# Fitting a minibinder to ribosomal protein uS9c

A phenylalanine sits on one of the strands of uS9c, a small ribosomal subunit protein from Thalassiosira pseudonana. Around it lie valines, isoleucines and a proline, bordered by charged side chains. This surface was the target for a 90-residue helical minibinder.

Target sequence: MNTVFQKDKIGIGKRKRAVARVFLVPGTGTITINKVSGEKYLQYNTNYLNAIKAPLEKLNLTNQFDIVAIVRGGGLTGQTDSIKLGVARLLCKMEHENRLVLKPFGFLSRDARIKERKKYGLRKARKASQYSKR

Starting binder: GEEEEEDERRVRQVYENGREIAEIILAMFDNEAEAEAFLRFLERQKRELERALEDPDLSERERRRLRLKIRVLEVRIEYFDEVLRERRRQ

Here is the predicted structure of the unmutated complex.
Amino acid sequence: MNTVFQKDKIGIGKRKRAVARVFLVPGTGTITINKVSGEKYLQYNTNYLNAIKAPLEKLNLTNQFDIVAIVRGGGLTGQTDSIKLGVARLLCKMEHENRLVLKPFGFLSRDARIKERKKYGLRKARKASQYSKR
Amino acid sequence: GEEEEEDERRVRQVYENGREIAEIILAMFDNEAEAEAFLRFLERQKRELERALEDPDLSERERRRLRLKIRVLEVRIEYFDEVLRERRRQ
């Protein structure tokens, strides 16, 4: 089976106006964006760099793959998010079970702001003694 | 020991299907000039790692990791160069 030339080996991420095409190759954990180092492209912003690596880190694959991305449109934040989404989608194409690990962290949605809801029930003191309108 | 065997396995994985991988990556670029710039970028990265390897204060673990990165880049550069030369003859 020749798997290296199939289009399902490229991950596509879209966020706002940014579109990223992402390929994962066996390697040592490097990042390349638009034919330059990822560090230089993202202006050495560690938050952006860590965001792009996060899907691989959750699968303990960071040192095993290099990220090669071509991104167009949008600003750097949108581009970073589109690459992260593309990496996550590609990982799920490569191994279906990866979805079980990545989905709870929100890596597979265009809106990564999903968080555990805070519960107020126990902290809202019932003012039953103050229920004086009776 | 086990670490050297793991490094050899990783280099072998990079070598496996290396030509097909180079063709897919090069297809992500819009034109030959962008592909040439990517090859020159990989060559620059290799040279930077080779300079870093010259630091006498590196630990054995740091040396091993730098050597692995250099070997991986050598394989990748070889396949990219091969594919680009073949496309120019077309």

All structures and outcomes here came from computation, not from measurement. A script chose the mutations, and each variant was compared with the parent, meaning the best design up to that point.

## 1. Q13R

Q13, in the binder's first helix, only grazed the target's P26. With arginine there, the complex was predicted to form about as readily, and the starting design remained the parent. R13 also just brushed P26, suggesting that the added charge had found nothing useful to do.

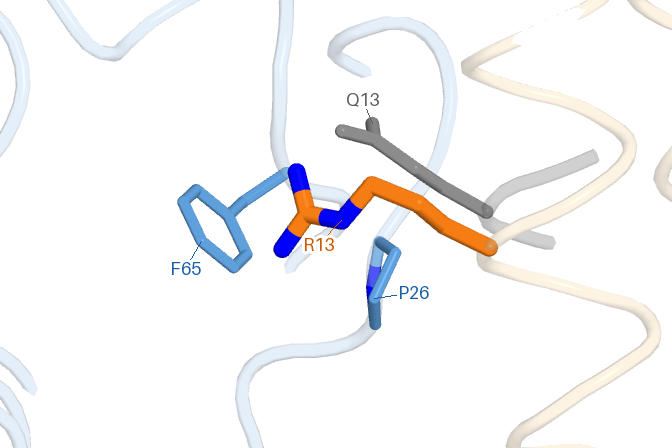
Q13R near the target's P26 and F65, with the old side chain in gray, the new one in orange and target residues in blue. The close-ups each come from a single predicted structure, whose polar contacts are dashed; a bond that most other predictions lack is treated as absent in the text.

## 2. R10L

In the same helix, R10 lay against the target's G27 and Q64 and hydrogen-bonded to the backbone of N63. The leucine variant ranked higher for predicted binding and became the parent.

L10 rested on the target's P26 and G27, and the pose shifted: the binder's I24 and M28 both reached the target's I10, and M28 also met V68. A compact nonpolar side chain may suit the proline better, though the gain could also have come from the repositioning.

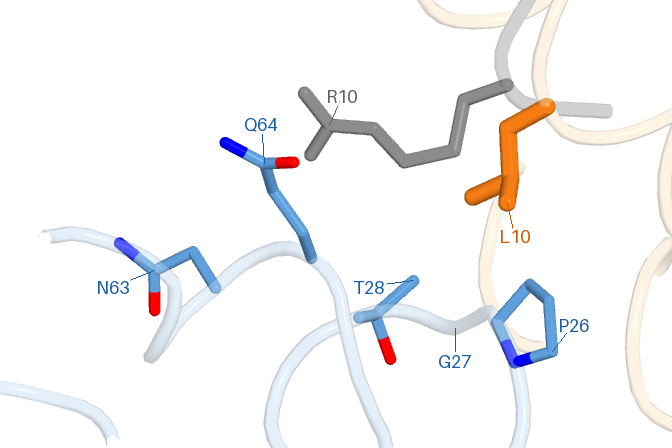
R10L beside the target's P26, G27, T28, N63 and Q64.

## 3. I21M

The binder's I21, farther along the first helix, leaned on the target's V25. Following the change to methionine, modelled binding was impaired, so isoleucine stayed. M21 touched the target's F23 and P26 as well as V25, so the contacts alone did not explain the decline. Holding a flexible side chain still may have cost more than its extra reach earned.

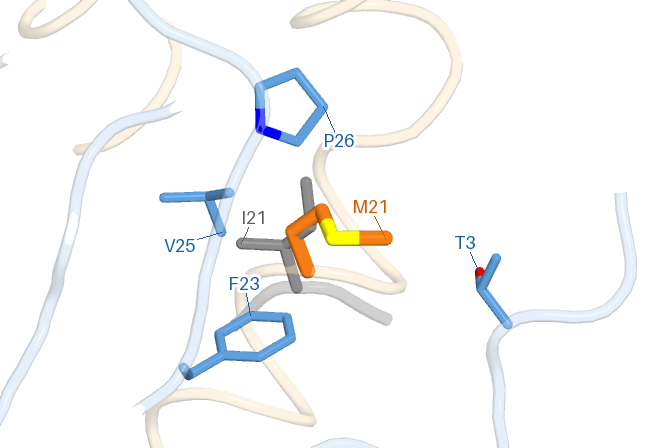
I21M with the target's F23, V25 and P26.

## 4. I24V

One turn later, the binder's I24 contacted the target's K9, I10 and F23. Shortening it to valine was scored as beneficial for predicted binding, and the mutation was carried forward. V24 kept the nonpolar partners, I10 and F23, but no longer reached K9. Valine is branched like isoleucine and one carbon smaller, which perhaps let the helix sit more comfortably.

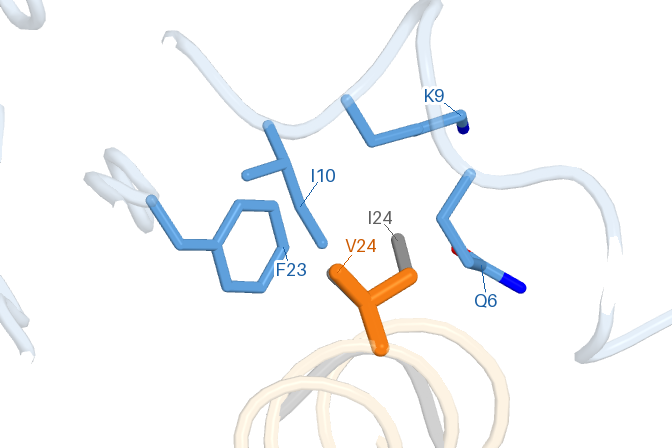
I24V among the target's Q6, K9, I10 and F23.

## 5. F29E

F29, in the loop after the binder's first helix, rested against the target's K35 and I70. With glutamate in its place, the complex was expected to form less readily, and the parent was kept.

E29 made a salt bridge with K35 but gave up I70. Elsewhere, the binder's first helix gained contacts with the target's F5 and K7 while losing others with K9, I10 and F23. The new charge pair apparently could not replace a ring that covered both isoleucine and lysine.

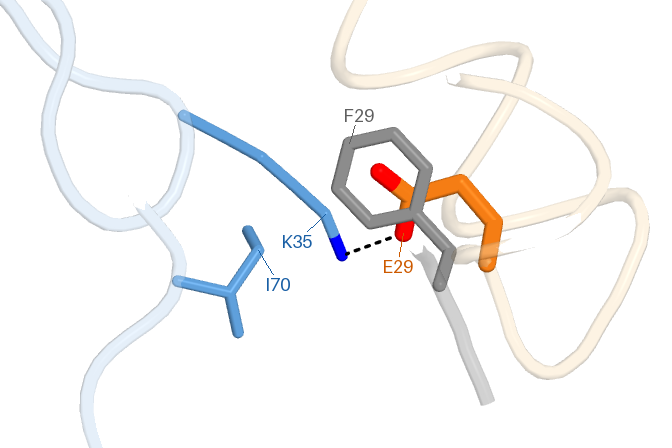
F29E next to the target's K35 and I70.

## 6. L68I

In the binder's third helix, L68 sat against the target's loop residue T28. Its isomer, isoleucine, ranked lower for predicted binding and was dropped. I68 hardly reached T28, and the first helix traded contacts just as it had with F29E. Isoleucine branches closer to the backbone, which probably shortened its reach and suited the helix less well.

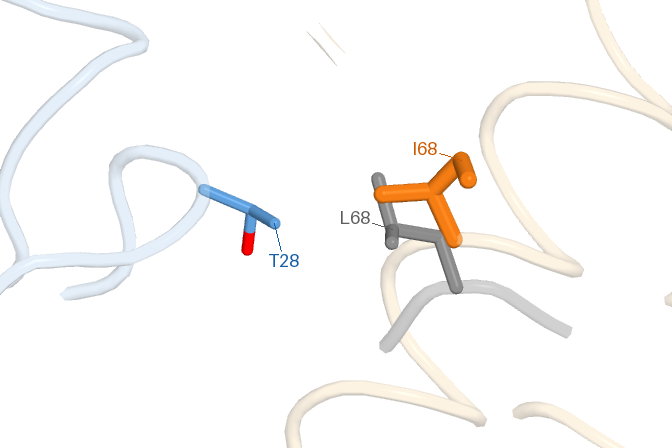
L68I opposite the target's T28.

## 7. R76W

R76, also in the binder's third helix, lay along the target's V25, hydrogen-bonded to the backbone of P26 and formed a salt bridge with D66. After the switch to tryptophan, computed binding fell sharply, so arginine stayed. W76 contacted the target's V25 and V68 but made neither polar interaction. Extra nonpolar surface seemed a poor trade for arginine's charged, hydrogen-bonding tip.

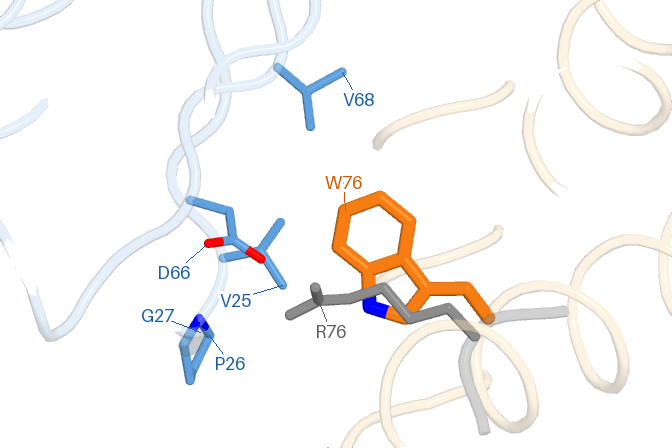
R76W with the target's V25, P26, G27, D66 and V68.

## 8. K69H

The binder's K69 shared the target's T28 with its neighbor L68. Histidine was judged detrimental to predicted binding and was not kept.

H69 touched both T28 and T30 on the target. However, the binder's R65 lost T28, its F41 lost K35, and its E20 lost a salt bridge with K9. The rigid ring may have nudged the binder out of position, although the local contacts gave no clear reason.

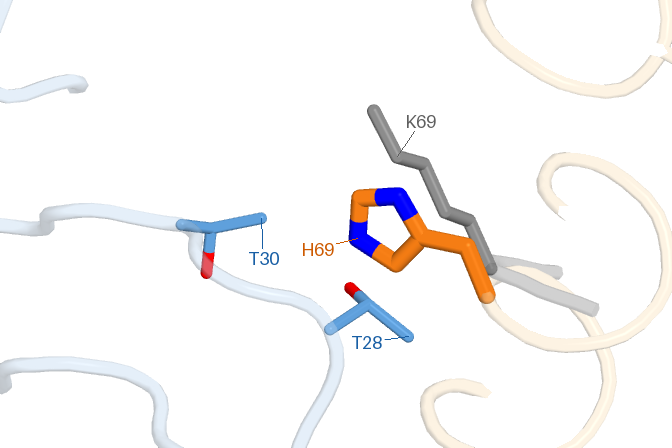
K69H beside the target's T28 and T30.

## 9. E20L

In the parent, E20 of the first helix formed a salt bridge with the target's K9. With leucine there, the complex was predicted to form far less readily, and the variant was discarded. L20 only skimmed the target's F5, and the binder's Q13 lost contact with P26. Leucine had removed a charge partner for the lysine and found little packing in return, which likely contributed to the drop.

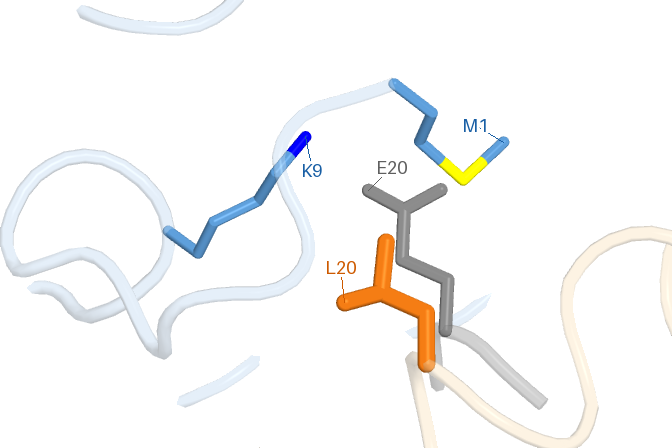
E20L near the target's M1 and K9.

## 10. I21R

This variant put arginine in place of the binder's I21, the residue resting on the target's V25. It ranked far below the parent for predicted binding and was set aside. The model could not place it reliably on the target, so its contacts were unknown. Together with I21M, the result suggested that this nonpolar spot disfavors long, flexible side chains, especially a charged one.

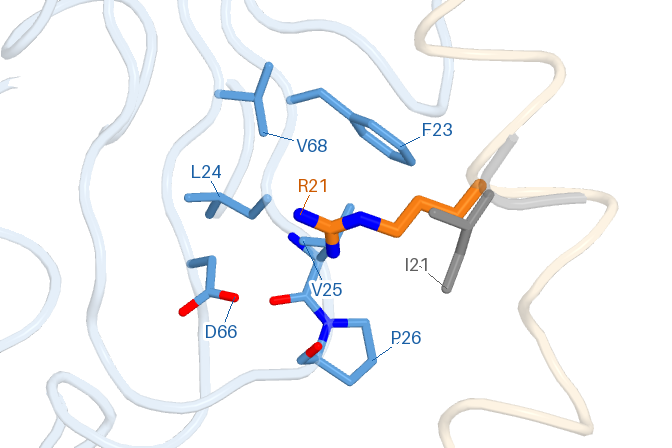
I21R laid onto the parent's pose, near the target's F23, V25, P26, D66 and V68.

## 11. R76L

Here leucine replaced the binder's R76, which engaged the target's V25, P26 backbone and D66. Modelled binding was severely impaired, and the parent stood. L76 kept only the contact with V25. Large and medium-sized nonpolar replacements had now fared alike, pointing to the missing salt bridge and hydrogen bond more than to size.

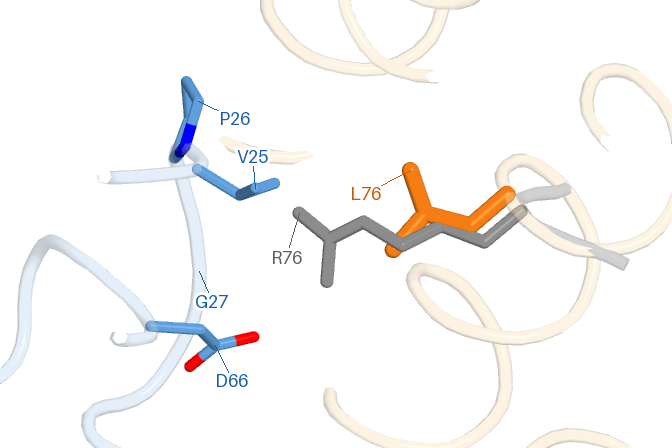
R76L with the target's V25, P26, G27 and D66.

## 12. I25L

The binder's I25, in the first helix, pressed against the target's F23. The predicted verdict on leucine was favorable, and this variant became the parent.

L25 retained F23 and added the target's V68, while the binder's I21 picked up P26. Moving the branch outward apparently let the side chain span neighboring strands. The same pair of isomers had been compared at binder position 68, and leucine was favored in both places.

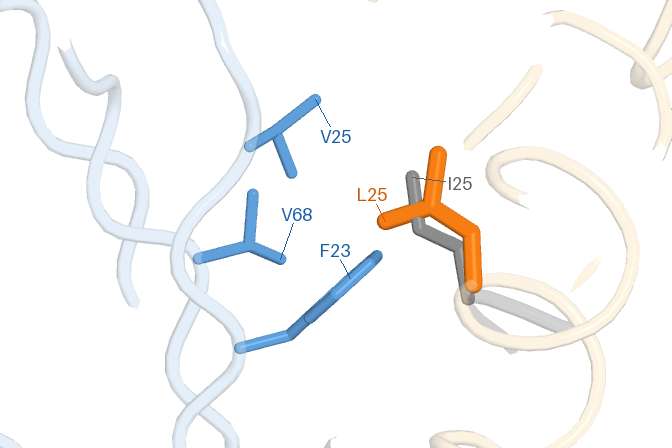
I25L against the target's F23, V25 and V68.

## 13. F41W, R44Q and R76E

In the binder's second helix, F41 covered the target's T32, K35, V36 and S37, while R44 grazed K35. R76 still held V25, P26 and D66. With tryptophan, glutamine and glutamate at these respective positions, the complex was expected to form much less readily, and none was kept.

W41 had the same partners as the phenylalanine, Q44 made no lasting contact, and E76 put a negative charge close to the target's acidic D66. Given the earlier results at position 76, that repulsion was a plausible cause, but the three effects could not be separated.

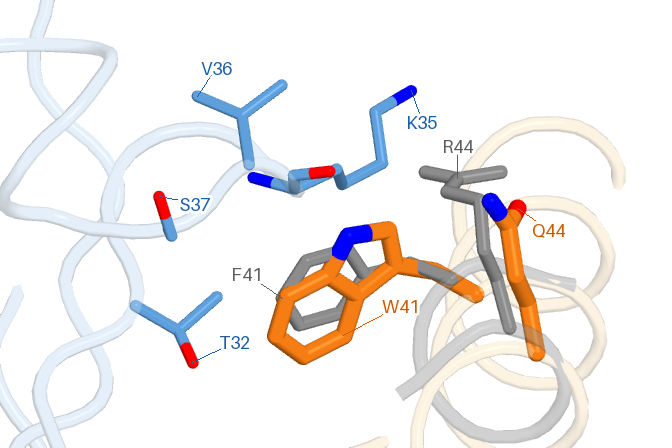
F41W and R44Q near the target's T32, K35, V36 and S37.

## 14. E3A, V14L and E34D

In the binder's first helix, E3 had no consistent contact with the target, and V14 only brushed P26. E34, in the second helix, lightly touched the target's K35. The variant with alanine, leucine and aspartate at these positions ranked higher for predicted binding, and all three were carried forward.

A3 still had no steady partner. L14 settled against P26 as the binder's I21 lost that contact, and D34 formed a salt bridge with K35. Better coverage of the proline and the new charge pair were both plausible contributors, but no mutation was tested alone.

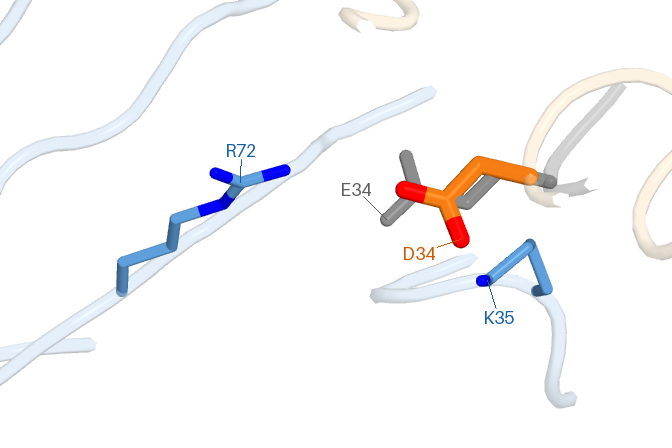
E34D with the target's K35 and R72.

## 15. F41S

This time the binder's F41, spread over the target's T32, K35, V36 and S37, was changed on its own, to serine. Computed binding declined, and phenylalanine stayed. S41 touched K35 and hydrogen-bonded to its backbone but left the rest of the patch. The binder's F38 picked up T32, yet that and the new bond seemingly did not make up for a broad aromatic face.

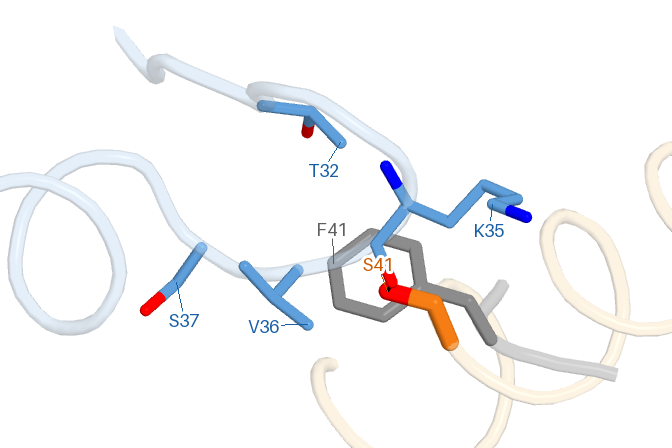
F41S beside the target's T32, K35, V36 and S37.

## 16. L68P

Proline took the place of the binder's L68, which lay against the target's T28. The mutation was scored as strongly detrimental to predicted binding and was rejected. Like isoleucine before it, P68 scarcely touched T28. Proline also lacks the backbone NH that helical hydrogen bonding needs, which may explain the larger penalty.

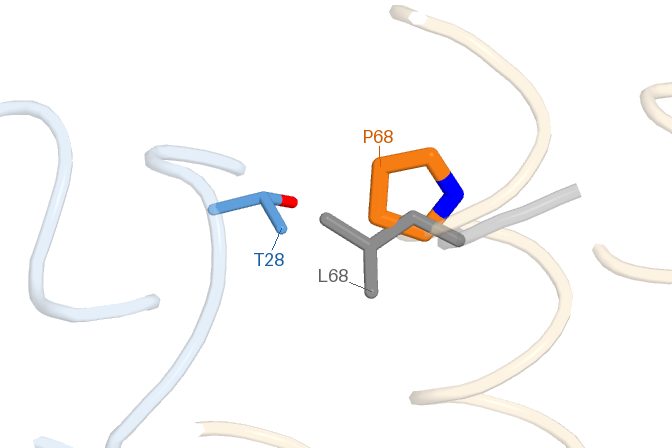
L68P opposite the target's T28.

## What this target wants

The best design was variant 14, which carried E3A, R10L, V14L, I24V, I25L and E34D. It ranked far above the start for predicted binding, and its interface was modelled with confidence.

Final binder: GEAEEEDERLVRQLYENGREIAEVLLAMFDNEADAEAFLRFLERQKRELERALEDPDLSERERRRLRLKIRVLEVRIEYFDEVLRERRRQ

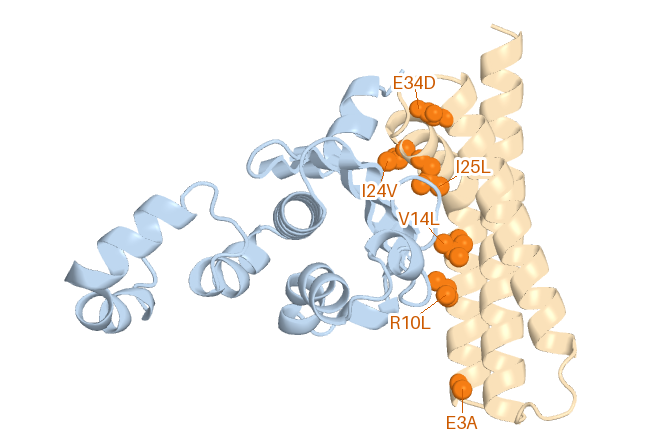
The final complex, with the target in pale blue, the binder in pale orange and the side chains that differ from the start as orange spheres.

The predictions favored a closely fitted nonpolar face on the binder's first helix: L10 by the target's P26, I21 on V25, a small V24 on I10 and F23, and L25 across F23 and V68. The binder's M28 was never varied but lay broadly over the strands. L14 also met P26, though its own contribution was not isolated.

Beside that face, the models preferred the binder's aromatic F29 and F41 around the target's K35, and its L68 and K69 against T28. Among charged positions, arginine at binder position 76 had the firmest support, pairing with the target's D66 and the P26 backbone. Glutamate was strongly preferred to leucine at binder position 20, although in the final model it lay against the target's F5 without the K9 salt bridge. The binder's D30 paired with the target's R21 and R72, and its D34 with K35, but neither was tested alone.

The predictions argued against long side chains at binder position 21, nonpolar replacements at 20 or 76, isoleucine or proline at 68, and giving up either of those aromatic rings for a single polar interaction.